# Fitting a minibinder to a FAS1-like dehydratase domain

This site on a FAS1-like dehydratase domain-containing protein poses a mixed chemical problem. Strand backbone and polar side chains lie beside aromatic and aliphatic surfaces, so a binder has to cover greasy patches while replacing the hydrogen bonds that polar groups otherwise make with water.

Target sequence: MPAATAPVIDRLKSRIGVDGPSVTATVEAGHLKRFAEAIGDRNPRWASEVPPTFLVALAPSSVHVAEAEEYGKGWLNGGNRFEYVAPVTVGDHVTATGRIADVYEKPGSTGALLFIIFETDYVNQRGELVARLRGTMIRR

Starting 83-residue minibinder: VLEFGISENPDDPSPPKTREEVEKVLKSGYVVLVVKLDGEIIAVGKVPKELLESDDLNSNLVIMILLAMAILRKRYGIDLSKF

A model of the two together, with the target as the first chain:
């Protein structure tokens, strides 16, 4: 691990591929109902089955990037890729484990922009992978 | 595989990779949200950039996915059960 005085980019690069803490949550019918209402989908299937993207709201990643404050004060979402492997239903216990998959900066006259690629795996109570997420976040 | 991203090019949405691309997004006041299913663009929407900006990583992501899902449902009438 680089020393605490190493450049922020080098400290972040040393974390590539290192799993962050896991977060576990239970799929609850009330949460599903509120999520379906928020996206405007009245399909009765969502009373028990998880609609696309719900897992992100259920079990947010716990990967922490305090070092990014050096590059700016806010995050811009650059895009997300979701792969759904298996269905998830009410009562399932889902564990999310996130990591930095890549990190780089783009220089400029007003300072560097920081780009971080995050990956998250979602695993159910039987140890089965149910979904993967890969996202790009830009610190400015 | 469900993907969404911000781009000035709705035909090939990808994360902004250069400072110039990021600045164009920020300058417009809006971003073009492009949604793909299995490589095919299924929805495009113009959203205020403030909804894609946040001090908190998790809030940013949740807001982004809610916007994308609402565009699919409310603007395009896409059946989410097919995902």

Every structure here, and every gain, loss or unchanged result, is computed rather than measured. Each candidate is made from the current lead and compared with it. Mutated residues always belong to the binder, and the partners they touch belong to the target.

## Candidate 1

Q: Binder Asp56 grazes target Trp75, and Arg73 forms a salt bridge with target Asp41. What do p.Asp56Pro and p.Arg73Tyr do?

A: The modelled interaction is essentially unchanged, so the starting design remains the current lead. Pro56 packs from its loop against Trp75 and Met137, while Tyr73 has no steady partner. The added packing may offset the lost salt bridge.

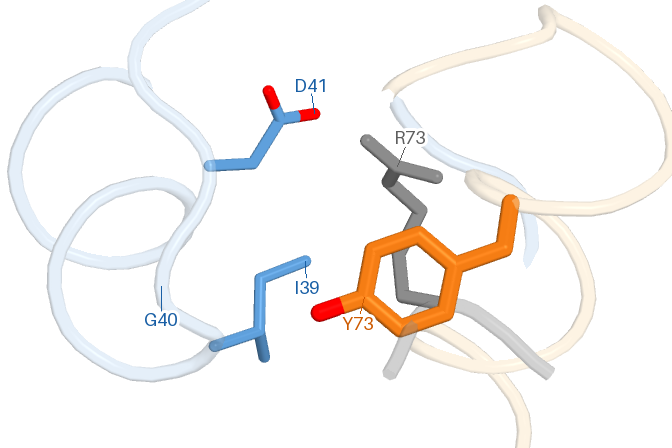
Binder p.Arg73Tyr near target Asp41, with the old side chain gray, the new one orange and target residues blue. Here and below, any dashes link polar atoms that lie close in one sampled model; only those that persist from model to model count as bonds in the text.

## Candidate 2

Q: In the binder's second helix, Asn58 touches Pro60 and hydrogen-bonds to the Ser61 backbone, while Met64 rests on Asn77. What follows from p.Asn58Asp and p.Met64Asn?

A: The modelled interface holds level, and neither mutation is kept. Both positions lose their firm contacts, but new packing elsewhere, including binder Val62 against target Val56, may compensate.

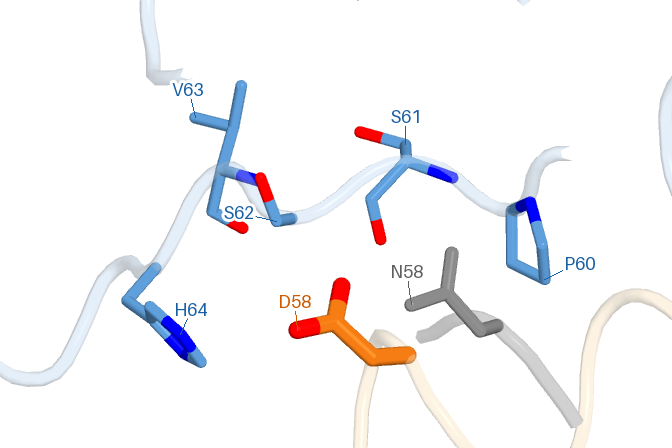
Binder p.Asn58Asp near target Pro60, Ser61 and Ser62.

## Candidate 3

Q: Binder Lys17 brushes Lys106 and Phe115, Ile65 contacts Thr53, Val56 and Phe82, and Lys74 touches Gly40. How do p.Lys17Glu, p.Ile65Phe and p.Lys74Asn fare?

A: Little changes in the modelled interaction, and the current lead stays. Glu17 forms a salt bridge with Lys106, Asn74 hydrogen-bonds to the Ile39 backbone, and Phe65 trades Phe82 for Asn80 and Leu133. Packing lost by binder Phe4, Val22 and Leu61 may cancel these gains.

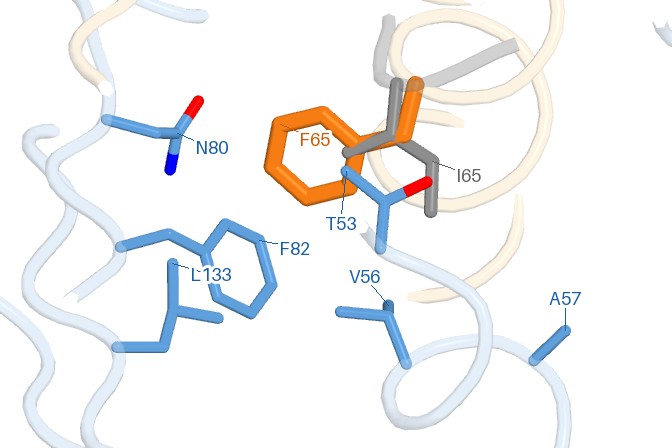
Binder p.Ile65Phe near target Val56, Asn80, Phe82 and Leu133.

## Candidate 4

Q: Binder Ile65 meets Thr53, Val56 and Phe82, Leu66 meets Phe35, and loop residue Leu80 meets Asp41 and Pro52. What comes of p.Ile65Val, p.Leu66Phe and p.Leu80Pro?

A: The modelled interface is about as good as before, so nothing carries forward. Val65 keeps the same partners, Phe66 adds Ala38 and Ile39, and Pro80 hardly reaches the target. Gains on the helix plausibly balance losses in the loop.

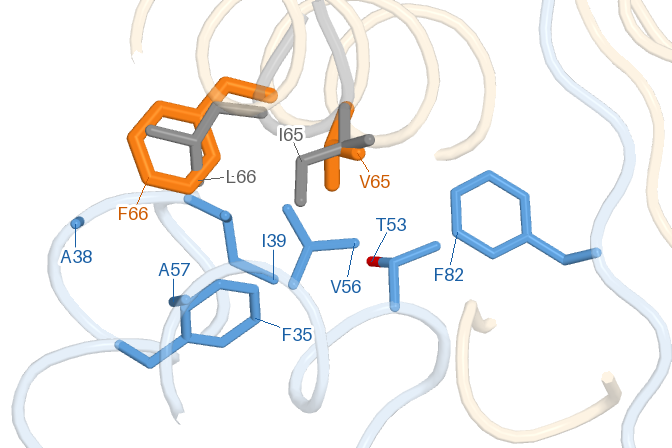
Binder p.Ile65Val and p.Leu66Phe near target Phe35, Ile39 and Val56.

## Candidate 5

Q: Binder Leu2 pairs its strand backbone with Phe82 and touches Tyr84, while Leu57, in the second helix, lies against Trp75, Phe118 and Met137. What happens with p.Leu2Lys and p.Leu57Ala?

A: The modelled interaction gets weaker, and the pair is dropped. No reliable bound arrangement emerges, so contacts cannot explain the result. Removing hydrophobic surface at either position could be responsible.

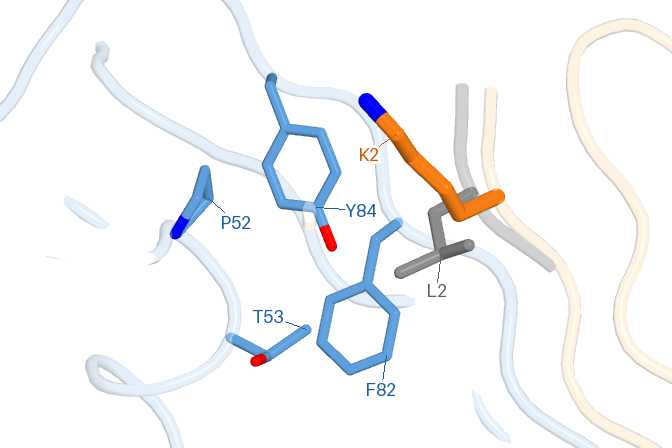
Binder p.Leu2Lys near target Phe82 and Tyr84.

## Candidate 6

Q: Binder Met64 leans on Asn77, and Ile65 on Thr53, Val56 and Phe82. What is the effect of p.Met64Gln with p.Ile65Val?

A: The modelled interface improves, making this the current lead. Gln64 still packs against Asn77 and now hydrogen-bonds to its backbone and to Asn80. Val65 adds Phe35, and binder Ile6 gains a backbone hydrogen bond with target Gly78. A long amide side chain probably suits this polar strand, although neither mutation is tested alone.

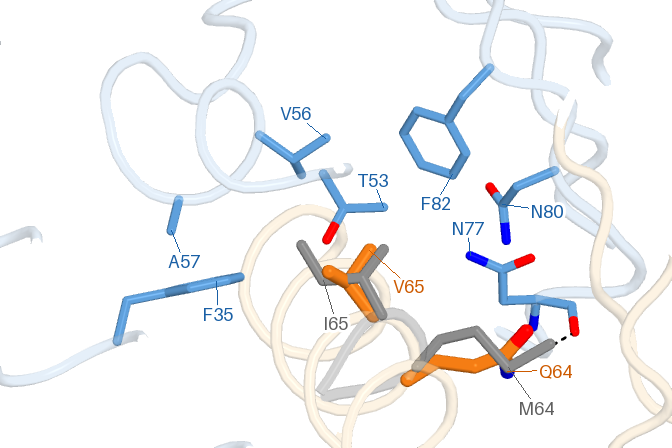
Binder p.Ile65Val and p.Met64Gln near target Phe35, Val56, Asn77 and Asn80.

## Candidate 7

Q: Binder Asn60, in the second helix, hydrogen-bonds to the Trp75 backbone and touches Met137. Val65 contacts Phe35, Thr53, Val56 and Phe82. What do p.Asn60Val and p.Val65Tyr bring?

A: The modelled interface deteriorates, and both are discarded. Val60 packs against Asn77 and Met137 without the hydrogen bond. Tyr65 bonds to Asn80, while binder Gln64 loses its bonds to Asn80 and the Asn77 backbone, gaining one to the Asn77 side chain. Tyrosine may be competing with its neighbor.

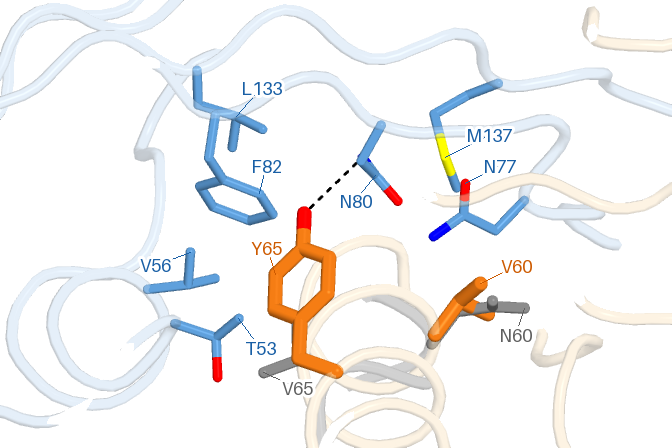
Binder p.Val65Tyr and p.Asn60Val near target Asn77, Asn80 and Met137.

## Candidate 8

Q: Binder Phe4 pairs its backbone with Asn80 and packs against Asn80 and Phe82. Asn58 contacts Pro60 and Ser61, and Arg73 pairs with Asp41. How do p.Phe4Ser, p.Asn58Met and p.Arg73Asn compare?

A: The modelled interaction gets much weaker, and the current lead stands. The binder cannot be placed with confidence. Losing an aromatic ring, a hydrogen-bonding amide and a charge together is a plausible cause, but their shares are unknown.

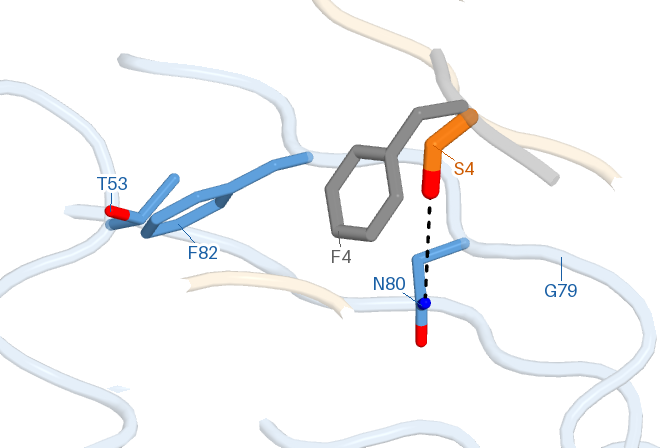
Binder p.Phe4Ser near target Asn80 and Phe82.

## Candidate 9

Q: Binder strand residue Ile6 touches Leu76 and pairs with the Gly78 backbone. Asn60 contacts Trp75 and Met137, and Arg73 contacts Asp41. What results from p.Ile6Phe, p.Asn60Ser and p.Arg73Lys?

A: This set is not kept, because the modelled interface deteriorates. Phe6 touches Asn77 and Gly78 without the backbone bond, Ser60 lacks a steady partner, and Lys73 preserves the salt bridge. Binder Gln64 also loses its bond to the Asn77 backbone, suggesting a poorer fit along the target strand.

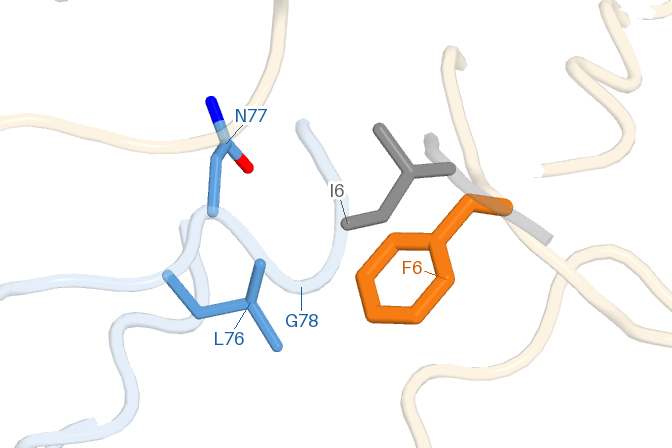
Binder p.Ile6Phe near target Leu76, Asn77 and Gly78.

## Candidate 10

Q: Binder Leu2 pairs with the Phe82 backbone. In the binder's loops, Lys17 skims Lys106 and Phe115, and Ser81 touches Arg45 and Trp46. What about p.Leu2Asp, p.Lys17Trp and p.Ser81Trp?

A: The modelled interface deteriorates sharply, and all are dropped. There is no trustworthy complex to inspect. Aspartate may unsettle the strand, or the bulky tryptophans may not fit.

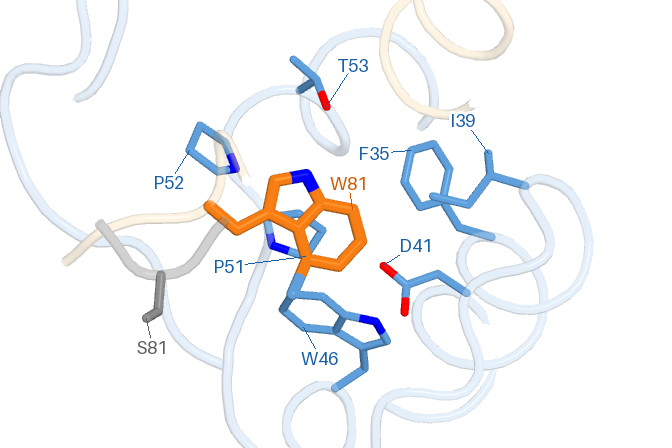
Binder p.Ser81Trp near target Asp41, Trp46 and Pro52.

## Candidate 11

Q: Binder Lys17 lightly contacts Lys106 and Phe115, Gln64 hydrogen-bonds to Asn77 and Asn80, and Ala70 touches Ile39. What do p.Lys17Leu, p.Gln64Tyr and p.Ala70Met change?

A: The modelled interaction gets weaker, leaving the current lead in place. Leu17 remains peripheral and Met70 still touches Ile39. Tyr64 covers Asn77, Gly79 and Asn80 without hydrogen bonds, and binder Ile6 loses its backbone pairing. Those missing bonds are the likely cost.

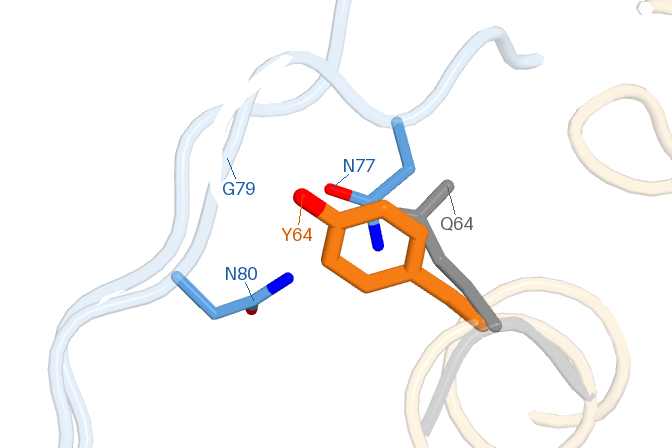
Binder p.Gln64Tyr near target Asn77, Gly79 and Asn80.

## Candidate 12

Q: Binder Glu20, in the first helix, has no steady partner, while Asn58 contacts Pro60 and the Ser61 backbone. Where do p.Glu20Tyr and p.Asn58Ile lead?

A: The modelled interaction stays about the same, and neither is adopted. Tyr20 also finds no partner, and Ile58 retains only Pro60. The hydrogen bond to Ser61 therefore seems dispensable, as in candidate 2.

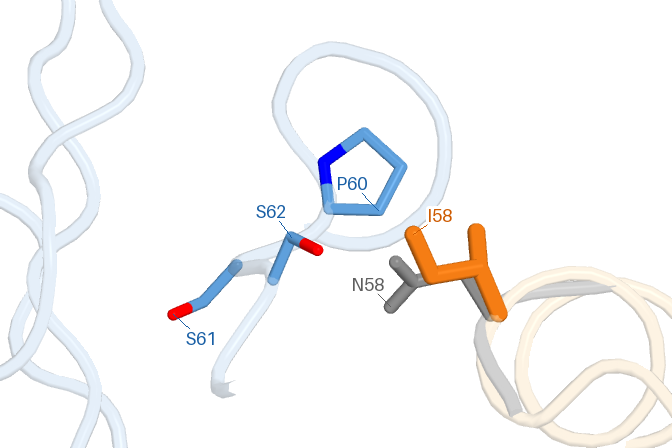
Binder p.Asn58Ile near target Pro60, Ser61 and Ser62.

## Candidate 13

Q: Binder Leu57 sits against Trp75, Phe118 and Met137, Asn58 against Pro60 and Ser61, and terminal Phe83 against Pro52. How do p.Leu57Phe, p.Asn58Glu and p.Phe83Leu fare?

A: The modelled interaction gets stronger, and all three enter the current lead. Phe57 keeps leucine's partners and adds Ser62, Glu58 touches Pro60 and hydrogen-bonds to Ser62, and Leu83 retains Pro52. Binder Leu61 also reaches target Phe118. The larger side chain at 57 may fill this aromatic patch better, though the gain belongs to the whole set.

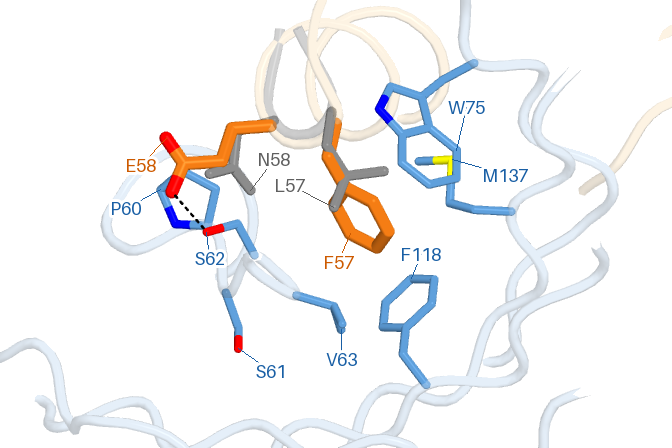
Binder p.Leu57Phe and p.Asn58Glu near target Ser62, Trp75, Phe118 and Met137.

## Candidate 14

Q: Binder strand residue Glu3 touches Arg81, and Phe57 contacts Ser62, Trp75, Phe118 and Met137. What follows from p.Glu3Asp and p.Phe57Ala?

A: The modelled interaction gets far weaker, so both are rejected. Asp3 gains a salt bridge with Arg81, but Ala57 reaches only Trp75. Emptying the hydrophobic patch probably outweighs the new charge pair, consistent with candidate 5.

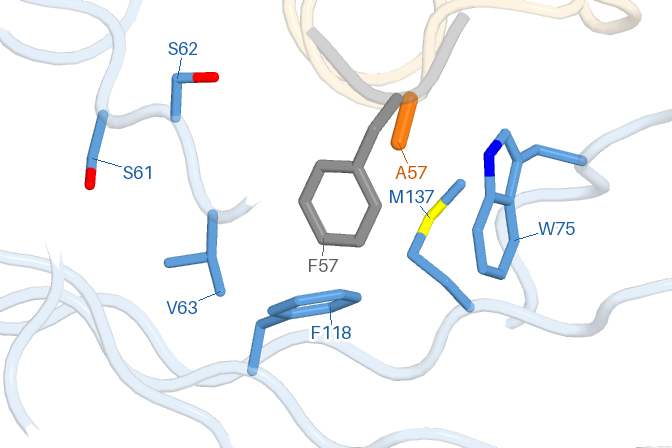
Binder p.Phe57Ala near target Trp75, Phe118 and Met137.

## Candidate 15

Q: Binder Gln64 hydrogen-bonds to Asn77 and Asn80, and Val65 contacts Phe35, Thr53 and Val56. What happens with p.Gln64Asn and p.Val65Ile?

A: The modelled interface deteriorates, and the current lead is retained. Asn64 touches Asn77 but makes neither bond, while Ile65 exchanges Phe35 for Phe82. Asparagine, one methylene shorter than glutamine, appears unable to span the gap; it makes no such bonds in candidate 2 either.

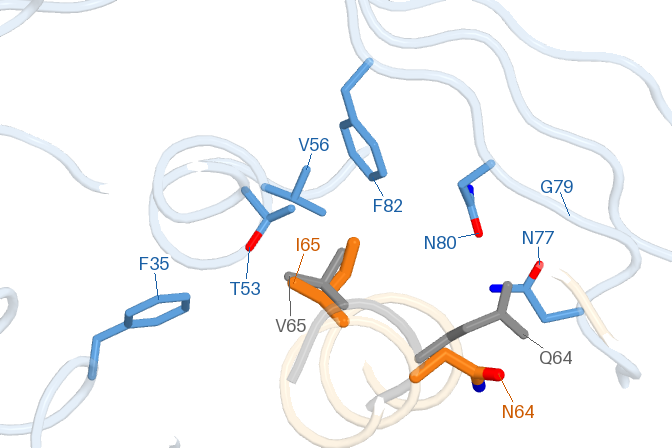
Binder p.Val65Ile and p.Gln64Asn near target Phe35, Asn77, Asn80 and Phe82.

## Candidate 16

Q: Binder Asn60 now hydrogen-bonds to the backbones of Trp75 and Asn77 and packs against Trp75 and Met137. Val62, on the same helix, touches Ala57 and Pro60. What do p.Asn60Ser and p.Val62Ile do?

A: The modelled interface improves, and both are kept. Ser60 touches only Trp75, and Ile62 keeps valine's partners. Binder Glu53 gains packing with Leu76 and Arg140, and binder Gln64 adds a hydrogen bond to Asn77. The mutated residues' own contacts do not explain the gain. Serine may let neighbors settle, but it also appears in candidate 9, so any benefit seems to depend on context.

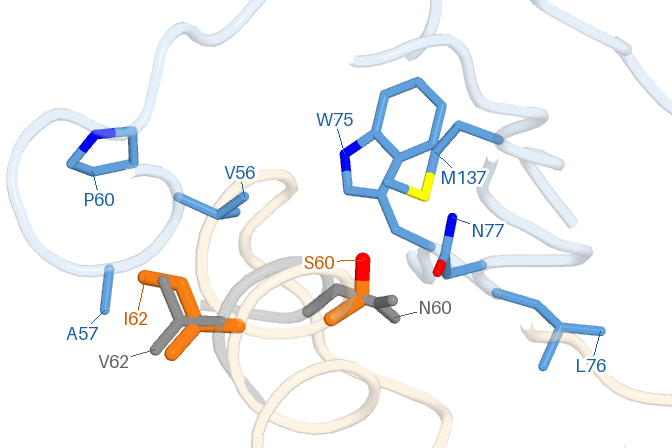
Binder p.Asn60Ser and p.Val62Ile near target Ala57, Pro60, Trp75 and Asn77.

## What this target wants

Candidate 16 is the best design overall, with a modelled interaction far stronger than at the start and a confidently predicted interface. It carries p.Leu57Phe, p.Asn58Glu, p.Asn60Ser, p.Val62Ile, p.Met64Gln, p.Ile65Val and p.Phe83Leu.

Final sequence: VLEFGISENPDDPSPPKTREEVEKVLKSGYVVLVVKLDGEIIAVGKVPKELLESDDFESSLIIQVLLAMAILRKRYGIDLSKL

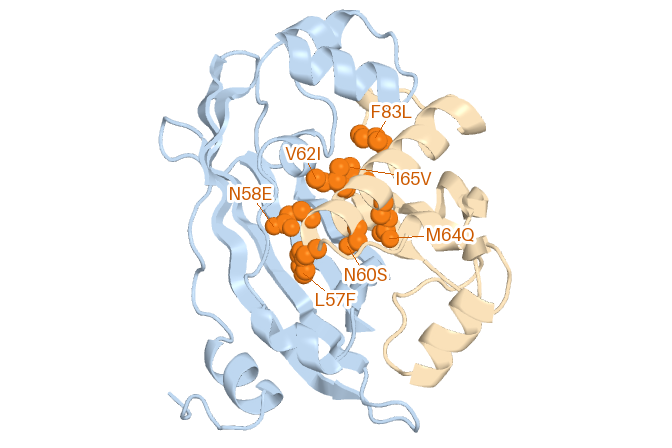
The whole final complex, with the target pale blue, the binder pale orange and side chains that differ from the start as orange spheres.

The predictions favor a binder strand whose Leu2, Phe4 and Ile6 pair with the backbones of target Phe82, Asn80 and Gly78. Along the binder's second helix, they favor a large hydrophobic residue at 57 against target Trp75, Phe118 and Met137, glutamine at 64 to hydrogen-bond with target Asn77 and Asn80, and compact valine beside it at 65. Aliphatic side chains at binder positions 61 and 62 extend the packing. Position 58 is more tolerant, with glutamate reaching target Ser62, while binder Glu53 and Arg73 supply salt bridges to target Arg140 and Asp41.

Because the mutations come in groups, the cautions are inferences. The predictions disfavor designs with alanine at 57, asparagine or tyrosine replacing glutamine at 64, tyrosine at 65, phenylalanine at 6, or charged or small polar replacements for the strand's hydrophobic residues.